# A nanobody against epoxyqueuosine reductase

The target is epoxyqueuosine reductase from Clostridia, possibly a single domain of it: MASNAEILKEKIIEWGASKVAFANAGDYLPAYFKNLKYAVSIAVRLSDAIIDEIKDAPTHTYFHHYKAVNALIDNITLRASLLIQDWGYLAAAIPASQTVKTSEDLYTGIFQHKTAANLSGLGWIGKSGLLITPEYGPRVRLGTILTDMELPGTEDIHNTDCKGCNICKIACPAMAITGKNWYKGVQRSEIIDAEACSKYMNTNFKHIGRGSVCGICMNVCPHGKNINKRKMERV

The starting nanobody is: QVQLVESGGGLVQAGGSLRLSCAASGIELSSFLTAWYRQDPGKQRALVARISEGGYTGYDDSVKGRFTISRDNAKNTVHLQMNSLKPEDTAVYYCNAVYPSEREDYWGQGTQVTVSS

Predicted starting complex, target first:
């Protein structure tokens, strides 16, 4: 008999996610979700053809792709949360995109999706501040469901694999990336100046999604552009 | 073989100007992200200015309005025009070239800039 966790994984993949994993998010929860200590972390792969078009600015095609993938993620996380509720548990789908001002971070969401993704082993947090998956690099959008349903997850931090690479630092037009490797307990400002990044987009990319998207650091990351691996996986 | 060779450093009085050049061989800089870094005594290298393959520039706040990065594709060189120099600009300046999305990363040997008060 398949467990609830196994059924949930199969459904999430069927609904369009590229990866799903589980975590115990207990120490990282905001106060109003403290009783929903398990996380379902999902990733949806972005189109390489669309990301490859990003050079010195986002494109209208990327903005529309970004919106479409966020809508898919919101659909998947809603469906997953309702299924968990039907099984008798509590679940909260975290919106794919939102900004909440806090004392620590003016440009983060209610719960950072990359925290759950890292804790679950989907990937590591890169020098760009993006979640980097082994399979797709940073070329993913992330979603999270928080639940009180027990899941077979981890709370171990996934090791960074950026090492000495600084391509995203040089490519960032806002010069917002410090080049420091991420580690447990690092302040976000030691990795990326989120205010400089946001200000640059609002000033220079206003004509694309009101300055809400960029994608340059995602495009240039070598982990997302493994041409030989992509060719080997053709069927 | 790939080489980046910096030139144009030296001793200059505060308020003066220098023009650094980085000549590349073995690669075409028009296909690379290029940058100038500087390393202050006892500190790590810091990004000063960058230019994309498409010609888009970016500058550290400490040098905005004083420094200009440019690229001459015909001569395969990248330049850093440094005006209104200050003693705190004293450093070894390094040219760096990286190919976007690849782990192809080249450095020059550096050129000393010393700004006297």
């Amino acid at each position: 008999m398949a467990s609830n966790a196994e059924i949930l994984k199969e459904k999430i993949i069927e609904w369009g996610a590229s990866k799903v994993a589980f975590a115990n998010a207990g120490d990282y929860l905001p106060a109003y979700f403290k009783n929903l200590k398990y996380a379902v972390s999902i990733a949806v792969r972005l189109s390489d053809a669309i990301i490859d078009e990003i050079k010195d600015a986002p494109t209208h095609t990327y903005f529309h792709h970004y919106k479409a993938v966020n809508a898919l993620i919101d659909n998947i996380t809603l469906r997953a949360s309702l299924l968990i509720q039907d099984w008798g548990y509590l679940a909260a789908a975290i919106p794919a995109s939102q900004t909440v001002k806090t004392s620590e971070d003016l440009y983060t969401g209610i719960f950072q999706h990359k925290t759950a993704a890292n804790l679950s082993g989907l990937g590591w947090i890169g020098k760009s501040g993006l979640l980097i998956t082994p399979e797709y690099g940073p070329r993913v959008r992330l979603g999270t469901i928080l639940t009180d349903m027990e899941l077979p997850g981890t709370e171990d931090i996934h090791n960074t694999d950026c090492k000495g690479c600084n391509i995203c630092k040089i490519a960032c037009p806002a010069m917002a990336i410090t080049g420091k490797n991420w580690y447990k307990g690092v302040q976000r400002s030691e990795i990326i100046d989120a205010e400089a990044c946001s200000k640059y987009m609002n000033t220079n990319f206003k004509h694309i999604g009101r300055g809400s998207v960029c994608g340059i650091c995602m495009n240039v990351c070598p982990h997302g552009k493994n041409i030989n691996k992509r060719k080997m996986e053709r069927v | 073989q790939v080489q980046l060779v910096e030139s144009g450093g030296g001793l200059v009085q505060a308020g003066g100007s220098l023009r650094l050049s980085c000549a590349a061989s073995g690669i075409e800089l028009s296909s690379f992200l290029t940058a100038w870094y500087r390393q202050d005594p006892g500190k790590q290298r810091a990004l000063v200015a960058r230019i994309s393959e498409g010609g888009y520039t970016g500058y550290d706040d400490s040098v905005k309005g004083r420094f200009t990065i440019s690229r001459d594709n015909a001569k395969n060189t990248v330049h850093l025009q440094m005006n209104s120099l200050k003693p705190e600009d004293t450093a070894v300046y390094y040219c760096n070239a990286v190919y976007p999305s690849e782990r192809e990363d080249y450095w020059g040997q550096g050129t000393q800039v010393t700004v006297s008060s």

The target site combines helical residues, including I167, K169, I170, A171, V220 and P222, with loop residues such as D56, P173, M175 and K225. Numbering is sequential along each chain, not by an antibody scheme. K55, D56 and all residues numbered above 117 belong to the target, and edits are always in the nanobody.

Every structure and outcome here reflects how a prediction model sees the interface, and none is a laboratory measurement. Each mutant is built on and compared with the reference, the best design up to that point.

## CDR1 and CDR3

The first mutant combines L33Y in CDR1 with Y99H and P100V in CDR3. L33 rests on target A171, while Y99 only grazes I167 and P100 grazes V220.

Predicted binding is stronger, and this becomes the reference. Y33 covers both I170 and A171, V100 lies against I167, V220 and K225, and H99 makes no lasting contact. Broader nonpolar packing probably outweighs the loss of V98's contact with I167 and S101's hydrogen bonds to the backbone of N219 and V220, though no single edit can take the credit.

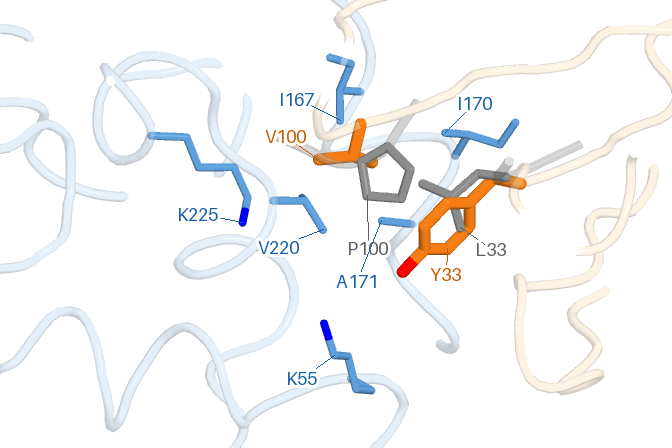
L33Y and P100V near I167, I170, A171, V220 and K225, with old side chains gray, new ones orange and target residues blue. Here and below, any dashes link polar atoms that lie close in one sampled model; the description keeps to bonds found in a majority of the models.

S101E changes a CDR3 serine that now has no steady partner. Predicted binding strengthens, and the edit joins the reference. E101 packs against target K225 and forms a salt bridge with it, so charge pairing is the likely gain.

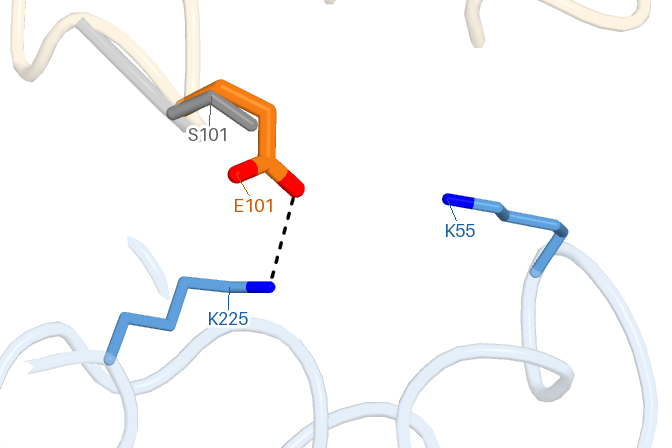
S101E beside target K55 and K225.

## Around target I170 and D56

The next mutant carries A35D, R50Y and S52Y. A35 in CDR1 sits on target I170. In CDR2, R50 hydrogen-bonds to the backbone of I170 and A171 and leans on M175, while S52 hydrogen-bonds to D56.

Predicted binding is far weaker, and the model cannot place the nanobody reliably. Tyrosine probably cannot reproduce either residue's hydrogen bonds, and aspartate puts a charge beside a nonpolar side chain.

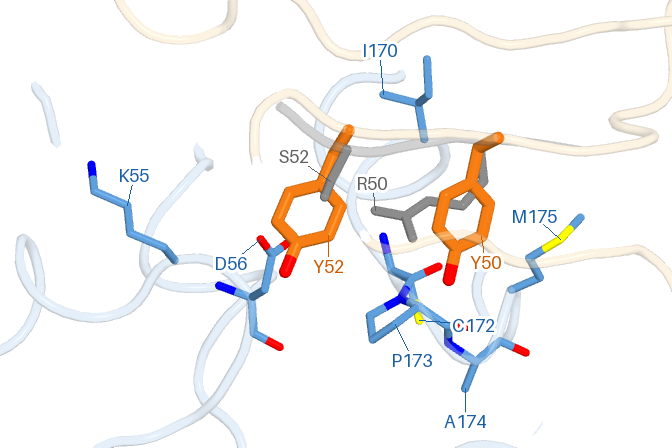
R50Y and S52Y, laid onto the reference pose, near target D56, I170, P173 and M175.

A35W and V98D replace two residues that both touch target I170. The result is much weaker predicted binding, with no trustworthy pose. Tryptophan may be too large for alanine's space, and aspartate is a poor partner for isoleucine.

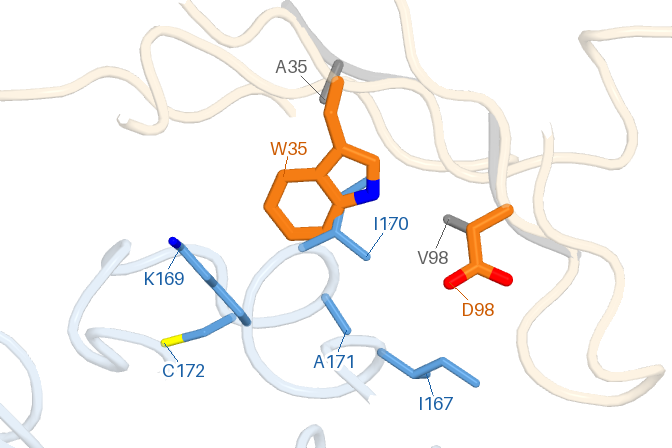
A35W and V98D, overlaid on the reference pose, near target I167, I170 and A171.

Y33F comes with G58R and Y59R in CDR2. Y33 covers target I170 and A171, G58 brushes P173 and M175, and Y59 brushes M175.

Predicted binding weakens sharply, leaving the pose uncertain. Two long, charged arginines may crowd the P173 and M175 surface, but their effect cannot be separated from losing the tyrosine hydroxyl.

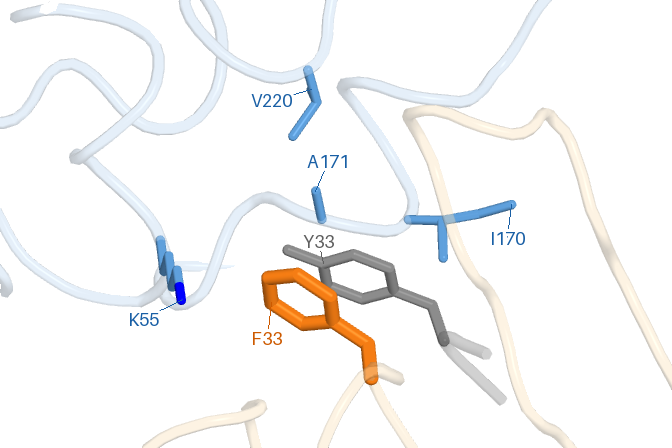
Y33F near target I170, A171 and V220.

T34K changes a CDR1 residue that hardly reaches target I170, and the accompanying Y56V changes a CDR2 tyrosine lying against target D56.

This pair gives stronger predicted binding, and both edits are carried forward. K34 remains marginal, V56 still meets D56, and R50 gains contact with P173. The smaller valine may let CDR2 settle closer, although the lysine could also contribute.

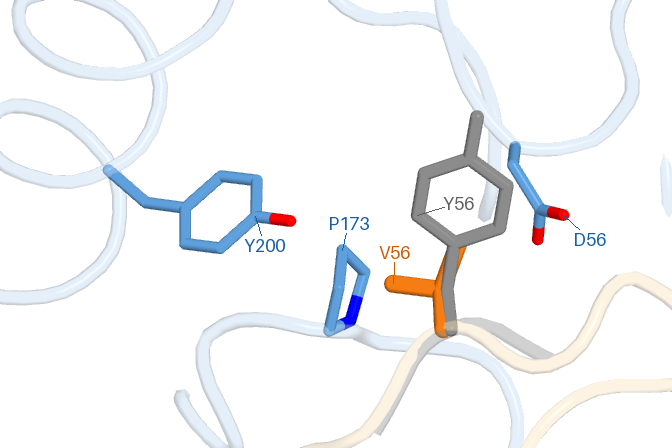
Y56V near target D56, P173 and Y200.

Y33S, on its own, removes the ring covering target I170 and A171. Predicted binding becomes far weaker. S33 touches I170 but no longer A171, and R50 picks up C172. Serine probably supplies too little nonpolar surface for this patch.

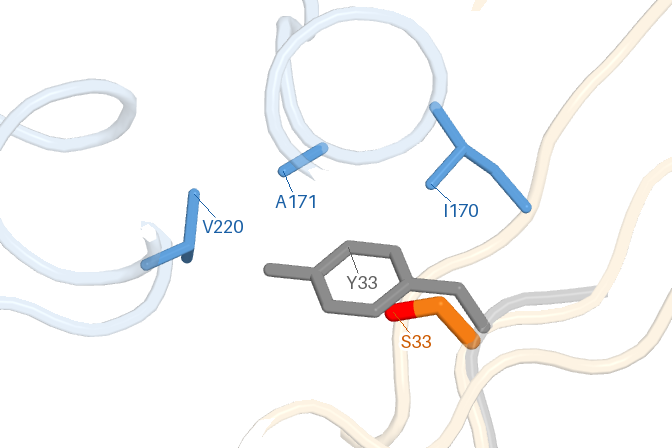
Y33S near target I170, A171 and V220.

## The rim by target P222 and P173

R103K alters the CDR3 residue resting on target P222. Predicted binding is about the same, so the reference keeps arginine. Lysine makes the same contact, suggesting that either long side chain can serve.

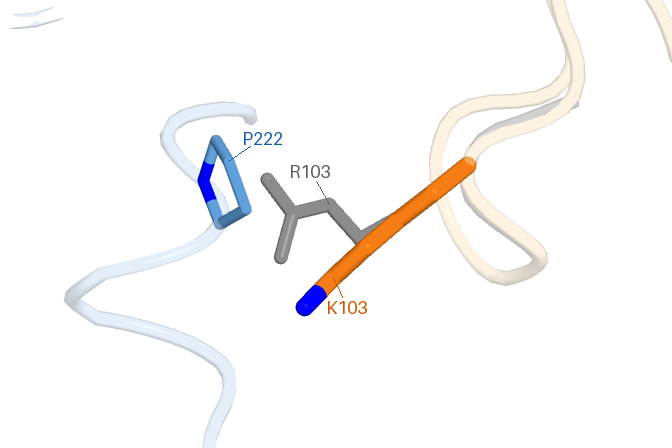
R103K beside target P222.

T57S trims a methyl group from a CDR2 residue that only skims target P173. Predicted binding is essentially unchanged, and T57 stays. Serine is just as peripheral, so the methyl probably adds little.

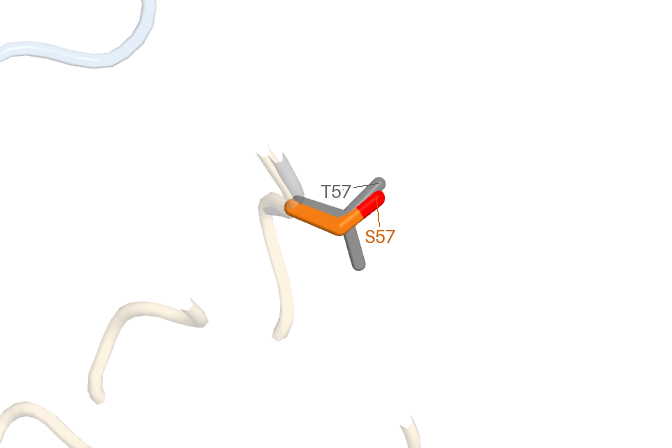
T57S, with no target residue close enough to be drawn.

## CDR2 and its neighbors

S52Y is now paired with G54H. S52 hydrogen-bonds to target D56, which G54 scarcely touches. Predicted binding is much weaker, and no reliable pose emerges. Two rings in place of very small residues may crowd D56 and remove the serine's hydrogen bond.

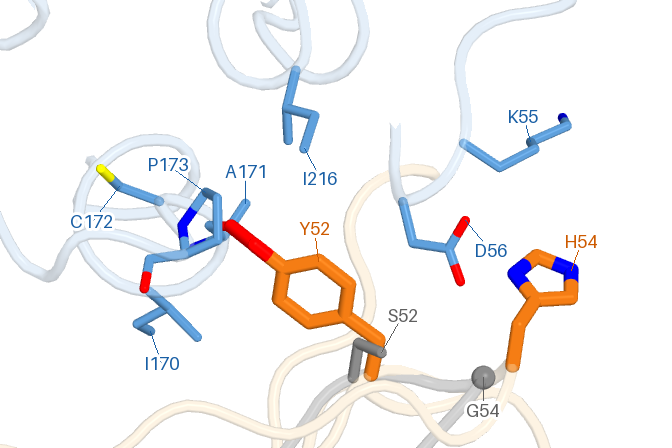
S52Y and G54H near target K55, D56 and A171.

K34R and S52K change a slight contact with target I170 and that same hydrogen bond to D56. Far weaker predicted binding follows, without a dependable pose. Lysine could in principle pair with aspartate, but it may be too long where serine already reaches. The effect of K34R is unresolved.

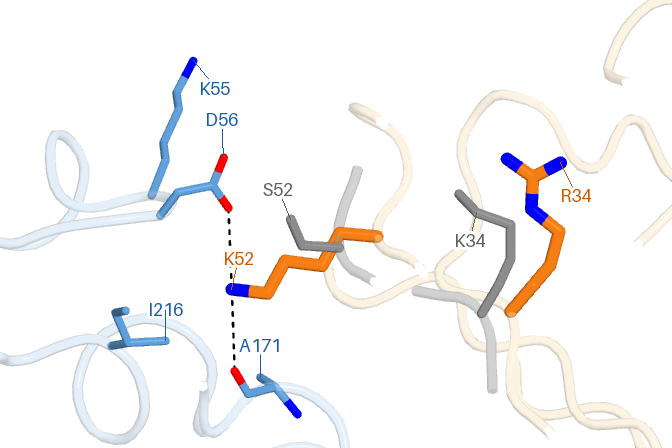
S52K and K34R near target K55, D56 and A171.

R50M and V98F come next. R50 bonds to the target backbone at I170 and A171 and lies across P173 and M175, while V98 touches I170.

Predicted binding weakens greatly, and the placement is uncertain. Methionine keeps much of arginine's length but cannot donate those hydrogen bonds, and phenylalanine may overfill valine's space.

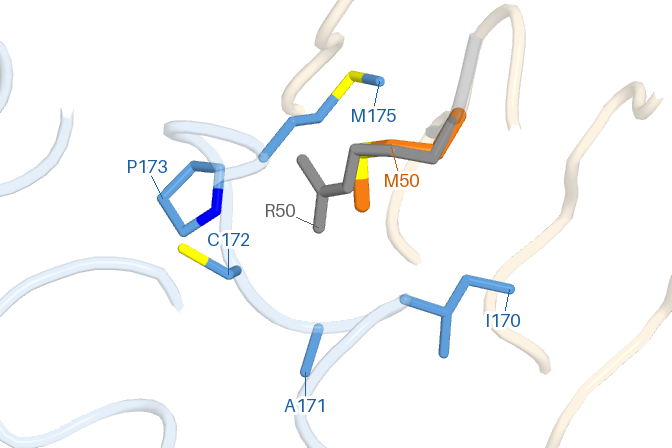
R50M, laid onto the reference pose, near target I170, A171, P173 and M175.

S52I and V100M replace the hydrogen-bond partner of target D56 and the valine set against I167, V220 and K225. Predicted binding is far weaker, with no settled pose. Isoleucine lacks a hydroxyl for D56, and methionine may fit less snugly than valine.

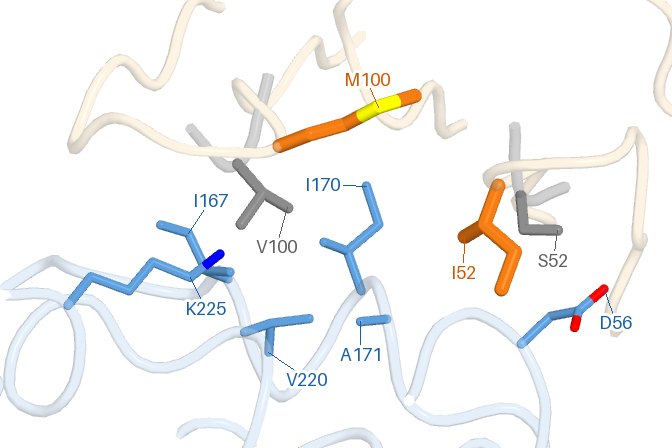
V100M and S52I near target D56, I167, V220 and K225.

E53Q, V56Y and G58N all fall in CDR2. E53 has no steady contact, V56 meets target D56, and G58 grazes P173 and M175.

This mutant has much weaker predicted binding. Q53 stays free, and the restored Y56 touches D56. N58 packs against P173 and M175 and hydrogen-bonds to the P173 backbone, while R50 loses M175. The added bulk may disturb R50's packing, which would also fit the earlier gain with Y56V.

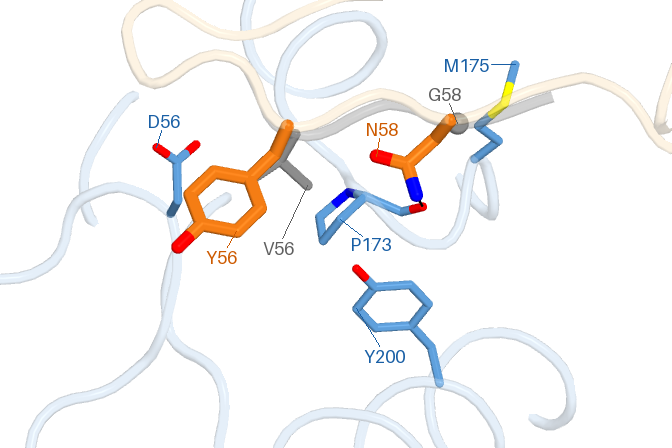
G58N and V56Y near target D56, P173, M175 and Y200.

## The I167 to A171 patch

V98D now appears alone, replacing the valine on target I170. Predicted binding is far weaker. Yet D98 touches both I167 and I170, and Y33 adds I167 and V220. Stripping water from a carboxylate against nonpolar side chains probably costs more than the extra contacts return.

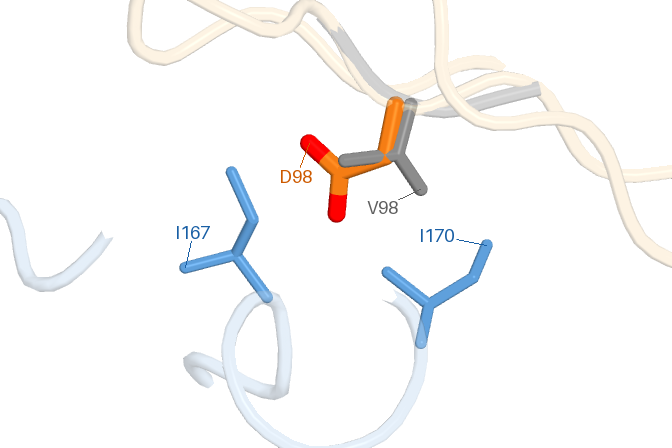
V98D beside target I167 and I170.

A35K, R50Y and R103W change the alanine on target I170, the arginine bonded to the I170 and A171 backbone, and the arginine on P222. Predicted binding is again much weaker, and the pose is unreliable. Lost backbone bonds and a long, charged lysine against I170 are plausible causes, while W103 cannot be judged separately.

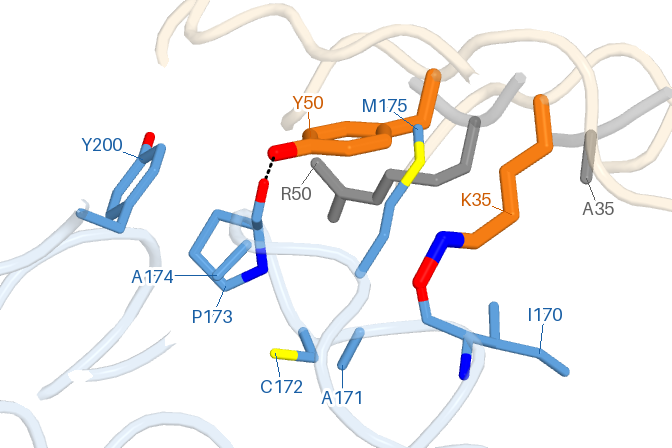
R50Y and A35K near target I170, A171, P173 and M175.

Y33W, R50Q and Y59M alter the ring on target I170 and A171, the arginine bonded to their backbone, and a faint contact with M175. The mutant shows far weaker predicted binding and no dependable placement. Glutamine can donate hydrogen bonds but may fall short of arginine's reach, and tryptophan may crowd the patch.

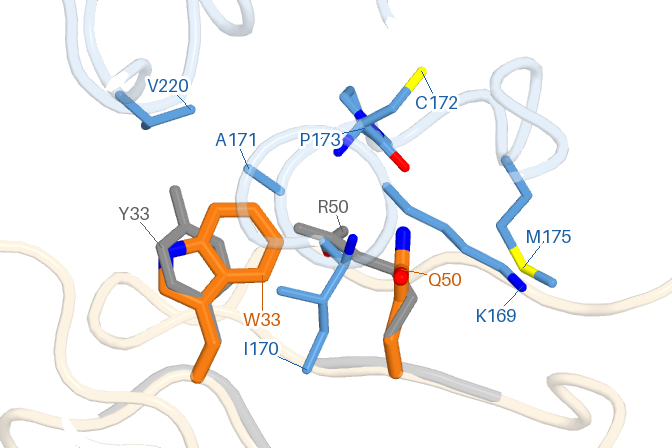
R50Q and Y33W, overlaid on the reference pose, near target I170, A171, P173 and M175.

## The whole interface

The best design carries L33Y, T34K, Y56V, Y99H, P100V and S101E. Its predicted binding is far stronger than the starting nanobody's, and its interface is modelled with confidence.

Its sequence is: QVQLVESGGGLVQAGGSLRLSCAASGIELSSFYKAWYRQDPGKQRALVARISEGGVTGYDDSVKGRFTISRDNAKNTVHLQMNSLKPEDTAVYYCNAVHVEEREDYWGQGTQVTVSS

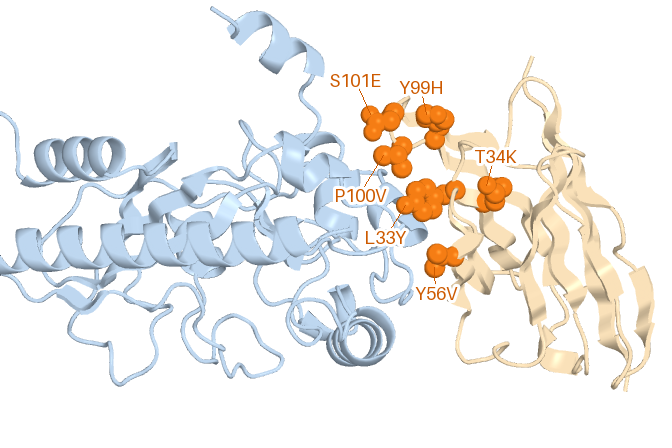
The final complex, with the target pale blue, the nanobody pale orange and the side chains that differ from the start as orange spheres.

The predictions favor close, uncharged packing on target I167, I170, A171 and V220, supplied by the nanobody's Y33 ring and its compact A35, V98 and V100. Framework residue L47, never varied, adds contact with K169 and M175. Around this patch, the favored polar partners are R50 for the target backbone, a small hydroxyl at 52 for D56, and glutamate at 101 for K225. Valine appears preferable to tyrosine at nanobody position 56, while 57 accepts serine and 103 accepts lysine.

The clearest things to avoid are serine at 33 and aspartate at 98, each unfavorable on its own. Replacing R50 or S52, or enlarging A35 or G58, also accompanies much weaker predicted binding, though always alongside other edits. Additional contacts are not enough when they bury a charge or disturb existing packing.